The binder covers a long, mostly helical face of a bacterial CsbD-like domain-containing protein, where small and hydrophobic side chains lie between lysines and glutamates. It is a 90-residue minibinder that meets this surface mainly with its first and third helices.

Target sequence: MSLSDKIGNKAEELGGKAKEVTGETVGDERLADEGRADQAKAALKDGVEKVKDAVGGIVDDVAKHLKK

Starting binder sequence: SDFSKKDLKIFKKLKDFVDKTSDKIIKYIDDPDATPEEVDAFVAEAEAEADGLSPENQPLSSGESIASKILIQIINTGKKPLKLLKKLFN

This is the structural model for those sequences.
């Protein structure tokens, strides 16, 4: 597996994580309940951290590719 | 090589944007005093910054390069959390 393929796979995984966050936290009926709004906030925070980490990994892999 | 030093510079700008935007999303979620107006302004500014990083506004190695495809996917993916934040406050 080439480095380009590895980076491409991480980008696809990032898209899937974002869809999972959107699908699990997007529910207008869930946001109307304060307890469920707290769950949506926690899920969004977790998903944002995962996206941040995935993007950082992609950038690091590109940088390593250029240094070799 | 599929990537250039110019591509890396743009990806670093995107990483910085994602890092600061992510931190602000978390800050707004935890801020009991945040208003819908503040969140709407932040989301609009963040979406405008993301659009400025789009391949259409960046001189990448090519418009069909793997770098361009990855950049587009990150930008589109990053906008989804912003839209959810807006919904949480409205």
């Amino acid at each position: 597996m080439s480095l380009s393929d590895k980076i491409g796979n991480k980008a696809e995984e990032l898209g899937g994580k974002a869809k999972e966050v959107t699908g699990e936290t997007v529910g207008d009926e869930r946001l109307a309940d304060e307890g469920r709004a707290d769950q949506a906030k926690a899920a969004l925070k977790d998903g944002v951290e995962k996206v941040k980490d995935a993007v950082g990994g992609i950038v690091d892999d590109v940088a390593k590719h250029l240094k070799k | 090589s599929d990537f250039s030093k110019k591509d890396l510079k743009i990806f670093k700008k995107l990483k910085d944007f994602v890092d600061k935007t992510s931190d602000k999303i978390i800050k707004y979620i935890d801020d009991p005093d945040a208003t819908p107006e503040e969140v709407d302004a932040f989301v609009a500014e963040a979406e405008a910054e993301a659009d400025g990083l789009s391949p259409e506004n960046q001189p990448l190695s090519s418009g069909e390069s793997i770098a361009s495809k990855i950049l587009i996917q990150i930008i589109n993916t990053g906008k989804k959390p912003l839209k959810l934040l807006k919904k949480l406050f409205n």

All structures here are models, and computation, not experiment, decides whether a change strengthens, weakens or maintains binding. Each design modifies the reference, the best binder so far, and is compared with it. Substitutions are always in the binder, and target residues are identified as such.

## Design 1

K80, in helix 3, grazes target A18, K19 and T22. What does K80F do?

The score is about level, so the starting binder remains the reference. The ring rests more fully against the same residues, but I74 loses target L14, which may offset the gain.

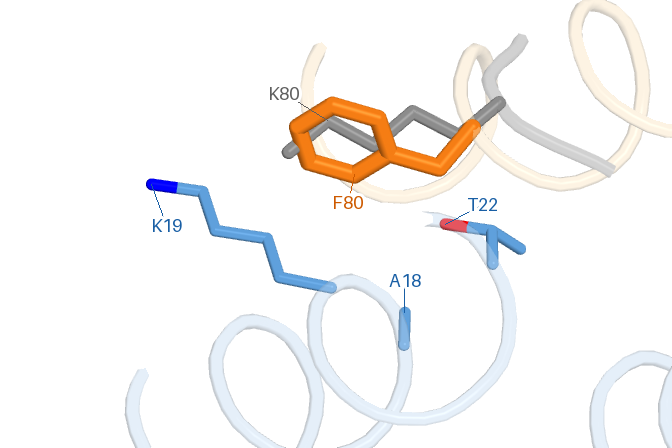
K80F beside target A18, K19 and T22, with the old side chain gray, the new one orange and target residues blue. Here and below, any dashes link polar atoms that lie close in one sampled model; the text counts only contacts that most of the models share.

## Design 2

K12 brushes target V59, Q73 hydrogen-bonds to the backbone of target A11, and I74 lies against target L14 and I58. How do K12G, Q73E and I74E fare together?

They are computed to be unfavorable, and the complex cannot be modelled reliably. A charge at hydrophobic position 74 is a plausible cause, though glycine may also weaken helix 1.

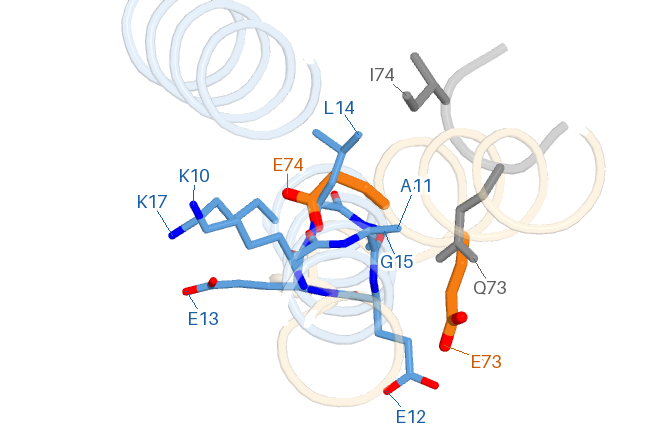
I74E and Q73E laid onto the earlier pose, near target A11, E12 and L14.

## Design 3

D19 touches target K52, K80 grazes target A18, K19 and T22, and neither K69 nor G78 has a steady partner. What follows from D19F, K69Y, G78M and K80F?

This design is superior by the score and becomes the reference. F19 meets target K52 and G56, and F80 meets target K19 and T22. Y69 skims target G8 and E12, while M78 just reaches target V51. Added nonpolar surface probably helps, though K80F alone was neutral and no single substitution can be credited.

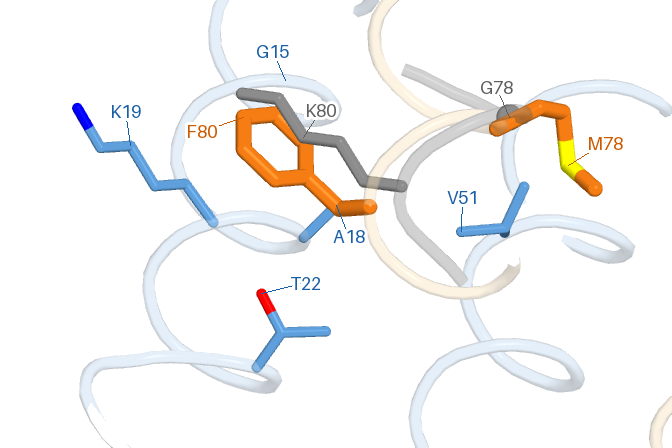
K80F and G78M near target A18, K19, T22 and V51.

## Design 4

S22 contacts target V48 and K52, while I26 contacts target K45, V48 and E49. I66 sits against target S4, and K87 against target V26 and L31. What happens with S22W, I26V, I66H and K87L?

The combination is inferior by the score. W22 adds target V51 and H66 keeps its partner, but V26 loses target E49 and L87 loses target L31. The shorter reach of those last two side chains may outweigh the added ring.

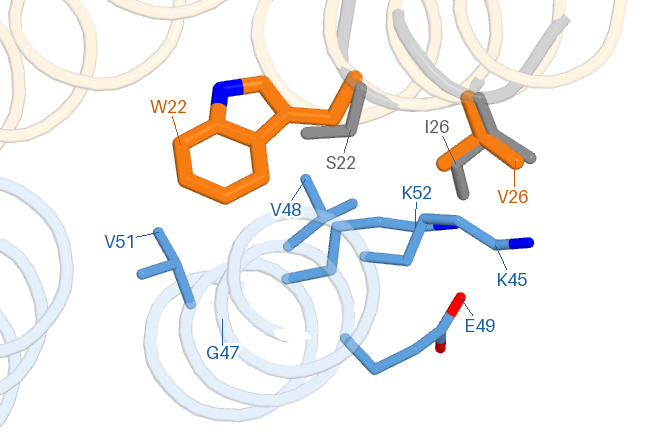
S22W and I26V near target K45, V48, E49, V51 and K52.

## Design 5

F11 covers target V59 and V62, T77 contacts target L14, A18, V51 and the G15 backbone, and P81 touches target V48. A41 has no steady contact. Where do F11L, A41E, T77I and P81L leave the binder?

The score hardly moves, and the reference stays. L81 extends to target L44 and G47, but L11 holds its valines only lightly, and I77 gives up a hydrogen bond to target G15. E41 stays clear of the interface. Gains and losses may cancel.

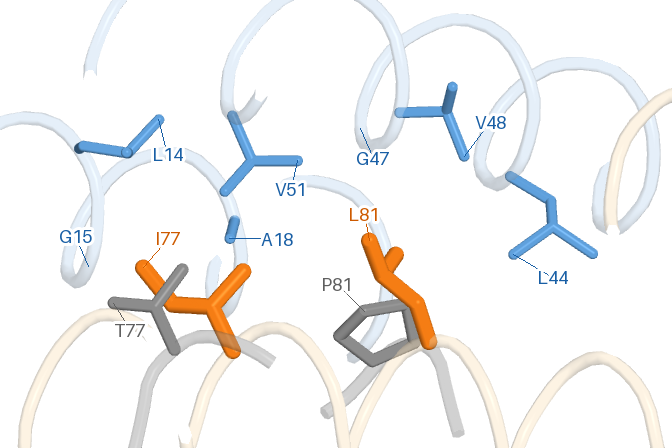
T77I and P81L near target L14, G15, A18, L44, G47 and V48.

## Design 6

D30 forms a salt bridge with target K45. Does D30E matter?

It is computed to be neutral and is not kept. Glutamate makes the same bridge, suggesting that either acid can reach the flexible lysine.

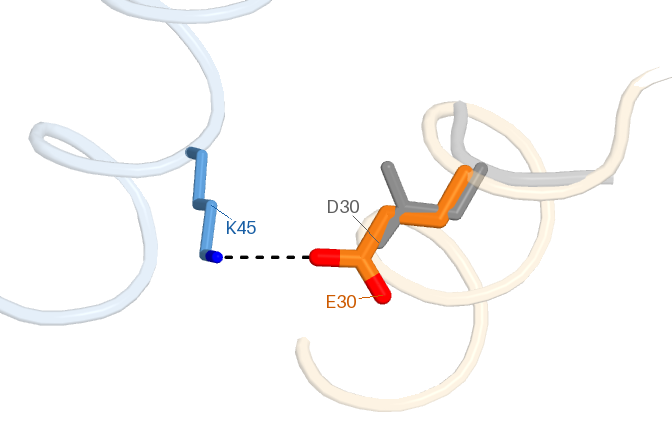
D30E beside target K45.

## Design 7

F19 lies against target K52 and G56. How does F19W compare?

The two are about equal by the score, so phenylalanine stays. W19 keeps target K52 and hydrogen-bonds to its backbone, but loses target G56. Either ring seems able to cover the lysine's hydrocarbon stem.

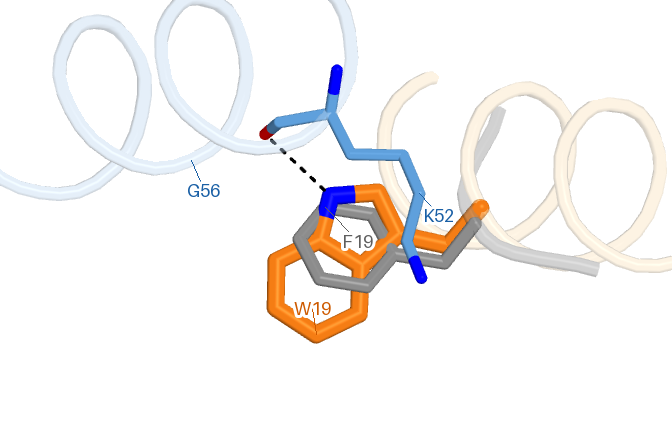
F19W near target K52 and G56.

## Design 8

F11 contacts target V59 and V62, Q73 contacts target A11, L84 contacts target T22 and L44, and L85 also touches that leucine. What comes of F11Y, Q73N, L84F and L85E?

The set is computed to be strongly unfavorable, and no dependable binding arrangement emerges. A charge at 85 and a hydroxyl at 11 could both be costly beside hydrophobic partners, but their effects cannot be separated from the others.

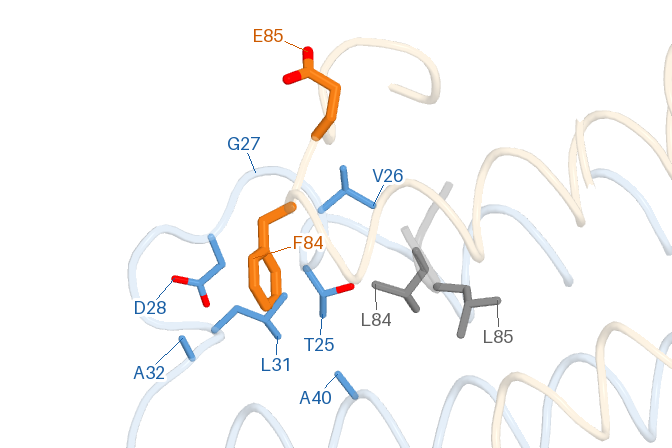
L84F and L85E laid onto the earlier pose, near target T25, V26, L31 and A40.

## Design 9

P81 touches only target V48, while L71 and I72 have no steady target contacts. What is the effect of L71Y, I72N and P81Y?

The design is far superior by the score and becomes the reference. Y81 spans target A18, L44, G47, V48 and V51, while Y71 and N72 still have no steady partners. The ring probably fills space left by the small alanine and glycine, and removing proline may steady helix 3. Indirect help from the other two substitutions remains possible.

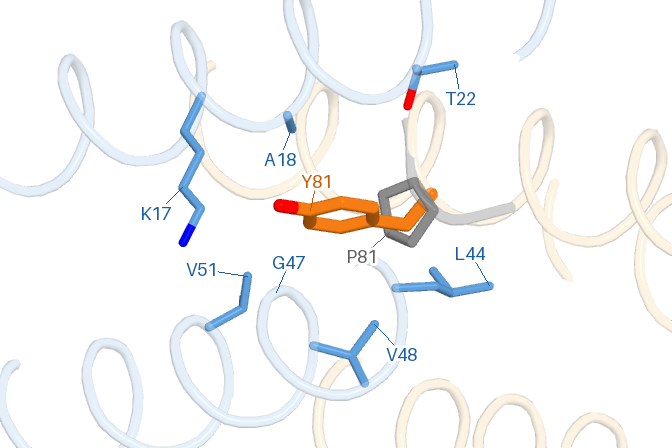
P81Y among target A18, L44, G47, V48 and V51.

## Design 10

F3 contacts target L3, S4, I7 and V62, and binder S4 brushes target L66. F80 covers target A18, K19 and T22, while Y81 occupies the site between target A18 and V48. How do F3G, S4D, F80N and Y81R perform?

They are far inferior by the score, and the binder shifts on the target. G3 loses all steady contacts, and N80 only skims target T25. D4 bonds to the backbone of target L3, and R81 finds polar partners in target T25, D28 and the V21 backbone. These bonds apparently cannot replace three aromatic rings.

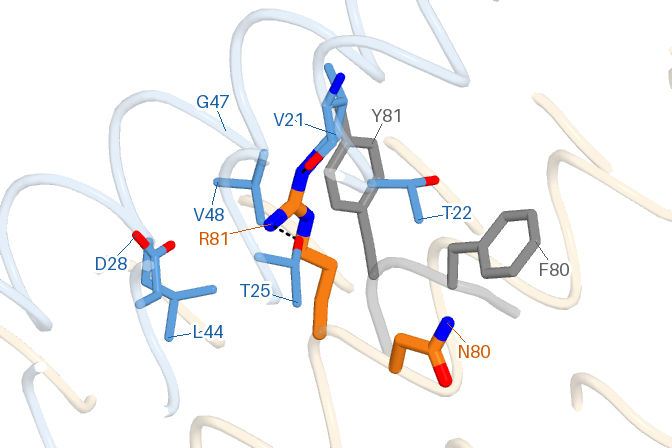
Y81R and F80N near target V21, T22, T25, D28 and L44.

## Design 11

F19 rests on target K52, I70 on target I7, G8 and A11, and Y81 on target A18, L44, G47, V48 and V51. What do F19D, I70V and Y81L bring?

The result is computed to be strongly unfavorable. D19 scarcely reaches its lysine, V70 loses target G8, and L81 loses target A18 and V51. All three side chains shrink, so thinner packing is the likely explanation.

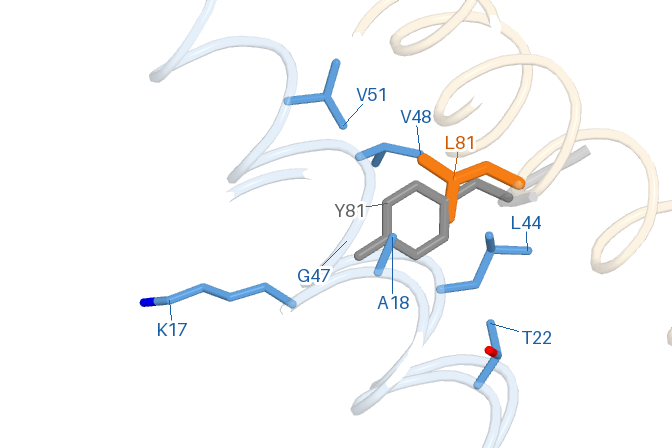
Y81L near target A18, L44, G47, V48 and V51.

## Design 12

K12 contacts target V59, binder L14 grazes target V55, and K83 lies along target T22 and V26. How does the score respond to K12I, L14V and K83F?

This design is inferior. I12 keeps only a light touch, while V14 and F83 have no steady partners. Long, flexible lysines may reach these sites more easily than branched or rigid replacements do.

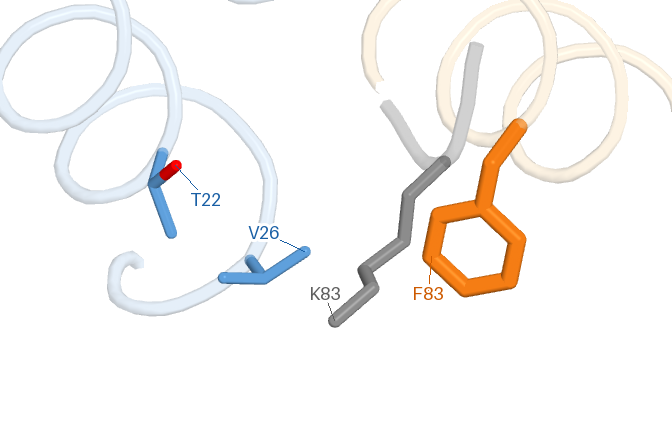
K83F near target T22 and V26.

## Design 13

Binder S4, in the opening loop, brushes target L66. What difference does S4Q make?

Next to none is computed, and serine stays. Glutamine makes the same marginal contact, so this position probably contributes little.

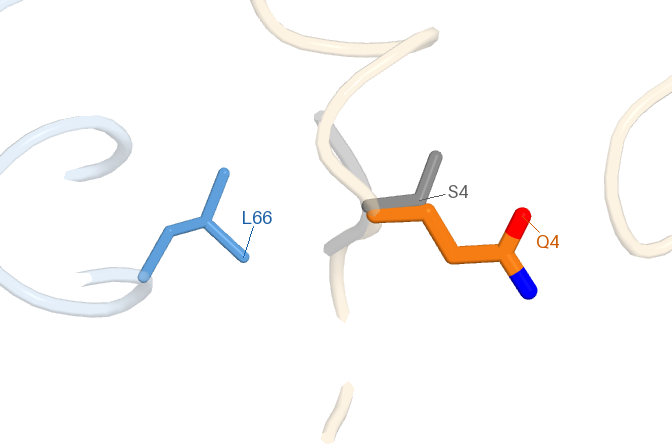
S4Q beside target L66.

## Design 14

F19 contacts target K52, F80 covers target A18, K19 and T22, Y81 sits between target A18 and V48, and L84 touches target T25 and L44. What results from F19H, F80L, Y81F and L84Y?

By the score, the design is far inferior. H19 keeps its lysine and F81 retains all the tyrosine's partners, while Y84 trades target T25 for V21, T22 and A40. L80 keeps only target A18. That loss, or crowding at 84, may contribute, but the contacts do not clearly explain so large a drop.

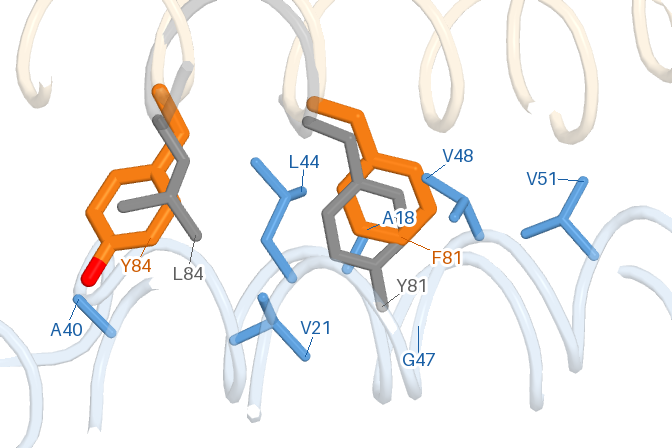
Y81F and L84Y near target A18, V21, A40, L44 and V48.

## Design 15

L84 lies against target T25 and L44. What does L84S do on its own?

It is computed to be unfavorable. Serine keeps both neighbors, but being small and polar, it probably buries less of their surface.

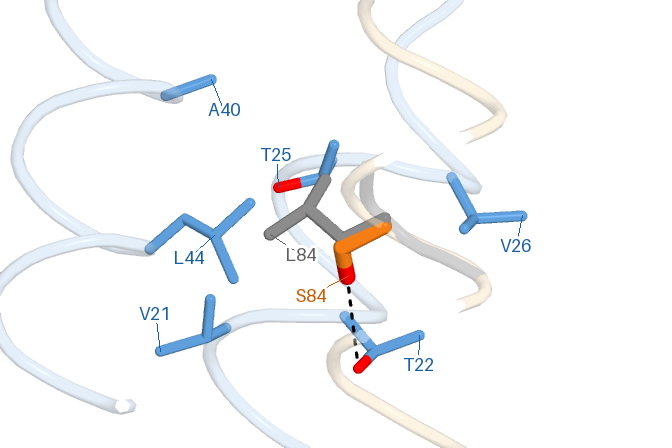
L84S near target T25 and L44.

## Design 16

D2, in the opening loop, lightly touches target H65. How does D2M fare?

Methionine is inferior by the score and finds no steady partner. Farther away, F80 and K83 lose target T22. The acid may help position the loop, though so faint a contact explains little.

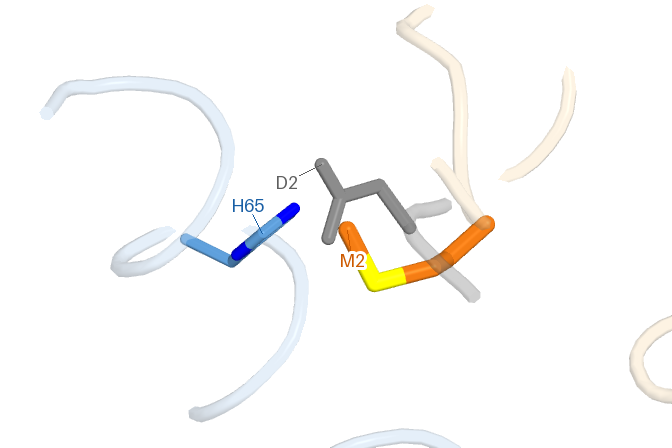
D2M near target H65.

## Design 17

D2 grazes target H65, binder S4 grazes target L66, and Y69 skims target G8 and E12. What is the outcome of D2N, S4N and Y69T?

Together they are computed to be unfavorable. N4 keeps its light contact, but N2 and T69 have no steady ones. Losing the acid at 2 would fit design 16, although losing the ring could also matter.

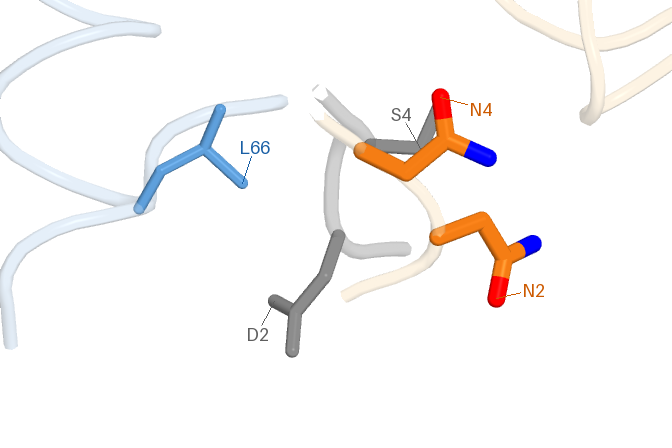
D2N and S4N near target L66, with the old binder laid onto the new pose.

## Design 18

I74 contacts target A11 and V55. What happens with I74A?

This single substitution is far inferior by the score. Alanine only grazes target L14 and V55, and nearby Q73 and I70 also lose contacts. A bulky hydrophobic residue here probably seats helix 3, consistent with design 2.

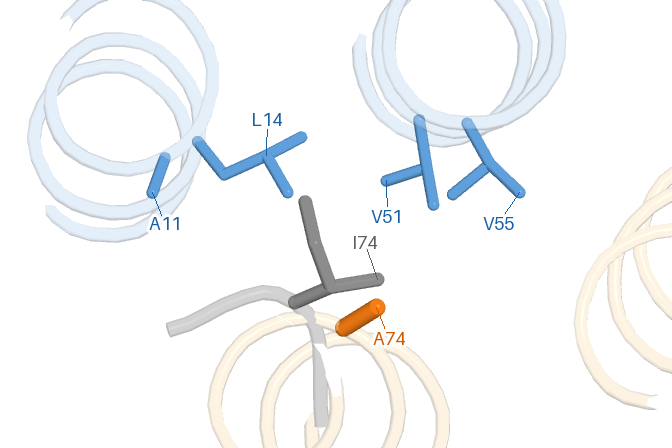
I74A near target A11, L14 and V55.

## Design 19

I75, in helix 3, has no steady target contact. Does I75V change anything?

It is computed to be favorable and becomes the reference. Valine has no steady partner either, although L84 gains target T22 and L88 gains target L31. A small adjustment within the binder is possible, but the contacts do not establish the cause.

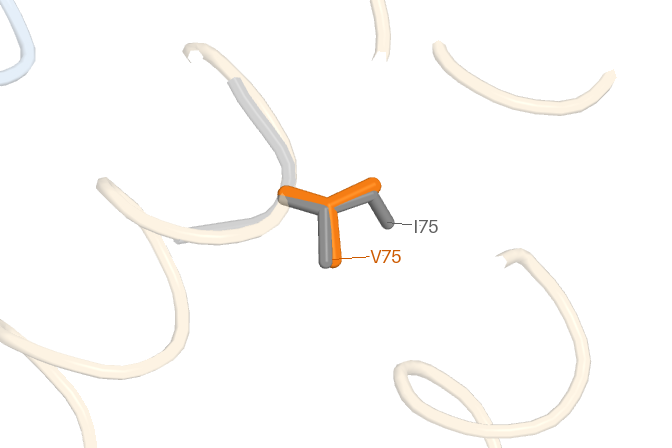
I75V, with no target residue close enough to be drawn.

## What the target wants

Design 19 is the best overall, far superior to the start by the score and with a confidently predicted interface. It carries D19F, K69Y, L71Y, I72N, I75V, G78M, K80F and P81Y.

Final binder sequence: SDFSKKDLKIFKKLKDFVFKTSDKIIKYIDDPDATPEEVDAFVAEAEAEADGLSPENQPLSSGESIASYIYNQIVNTMKFYLKLLKKLFN

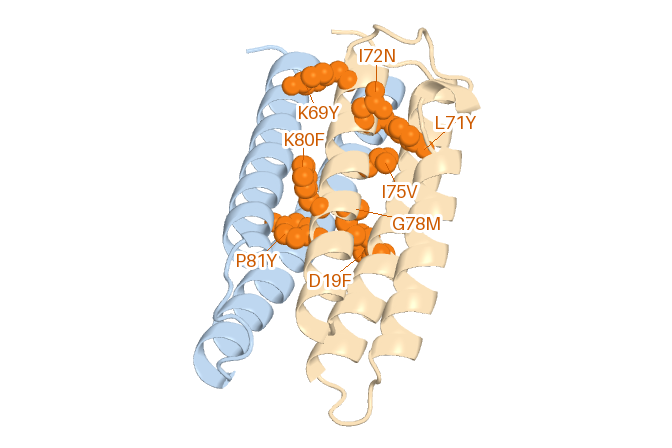
The final complex, with the target pale blue, the binder pale orange and side chains that differ from the start as orange spheres.

The predictions favor broad hydrophobic coverage. On helix 3, single substitutions support isoleucine at 74, beside target A11, and leucine at 84, against target L44. Combined substitutions point to tyrosine at 81, between target A18 and V48, with phenylalanine beside it at 80. Valine is preferred to isoleucine at 75, away from the interface.

Elsewhere, the favored models place F3 and F11 against target V62, an aromatic ring at 19 along target K52, and I26 against target V48. The edges suit an acid at 30 for target K45, aspartate at 2, and long lysines at 12, 83 and 87, though the lysines were changed only in combinations.

The predictions argue against shrinking the central hydrophobic side chains, placing charges at 74, 81 or 85, or trading aromatic packing for polar bonds. The warning about charge rests on combined substitutions, so it is less certain than the preference for isoleucine over alanine at 74.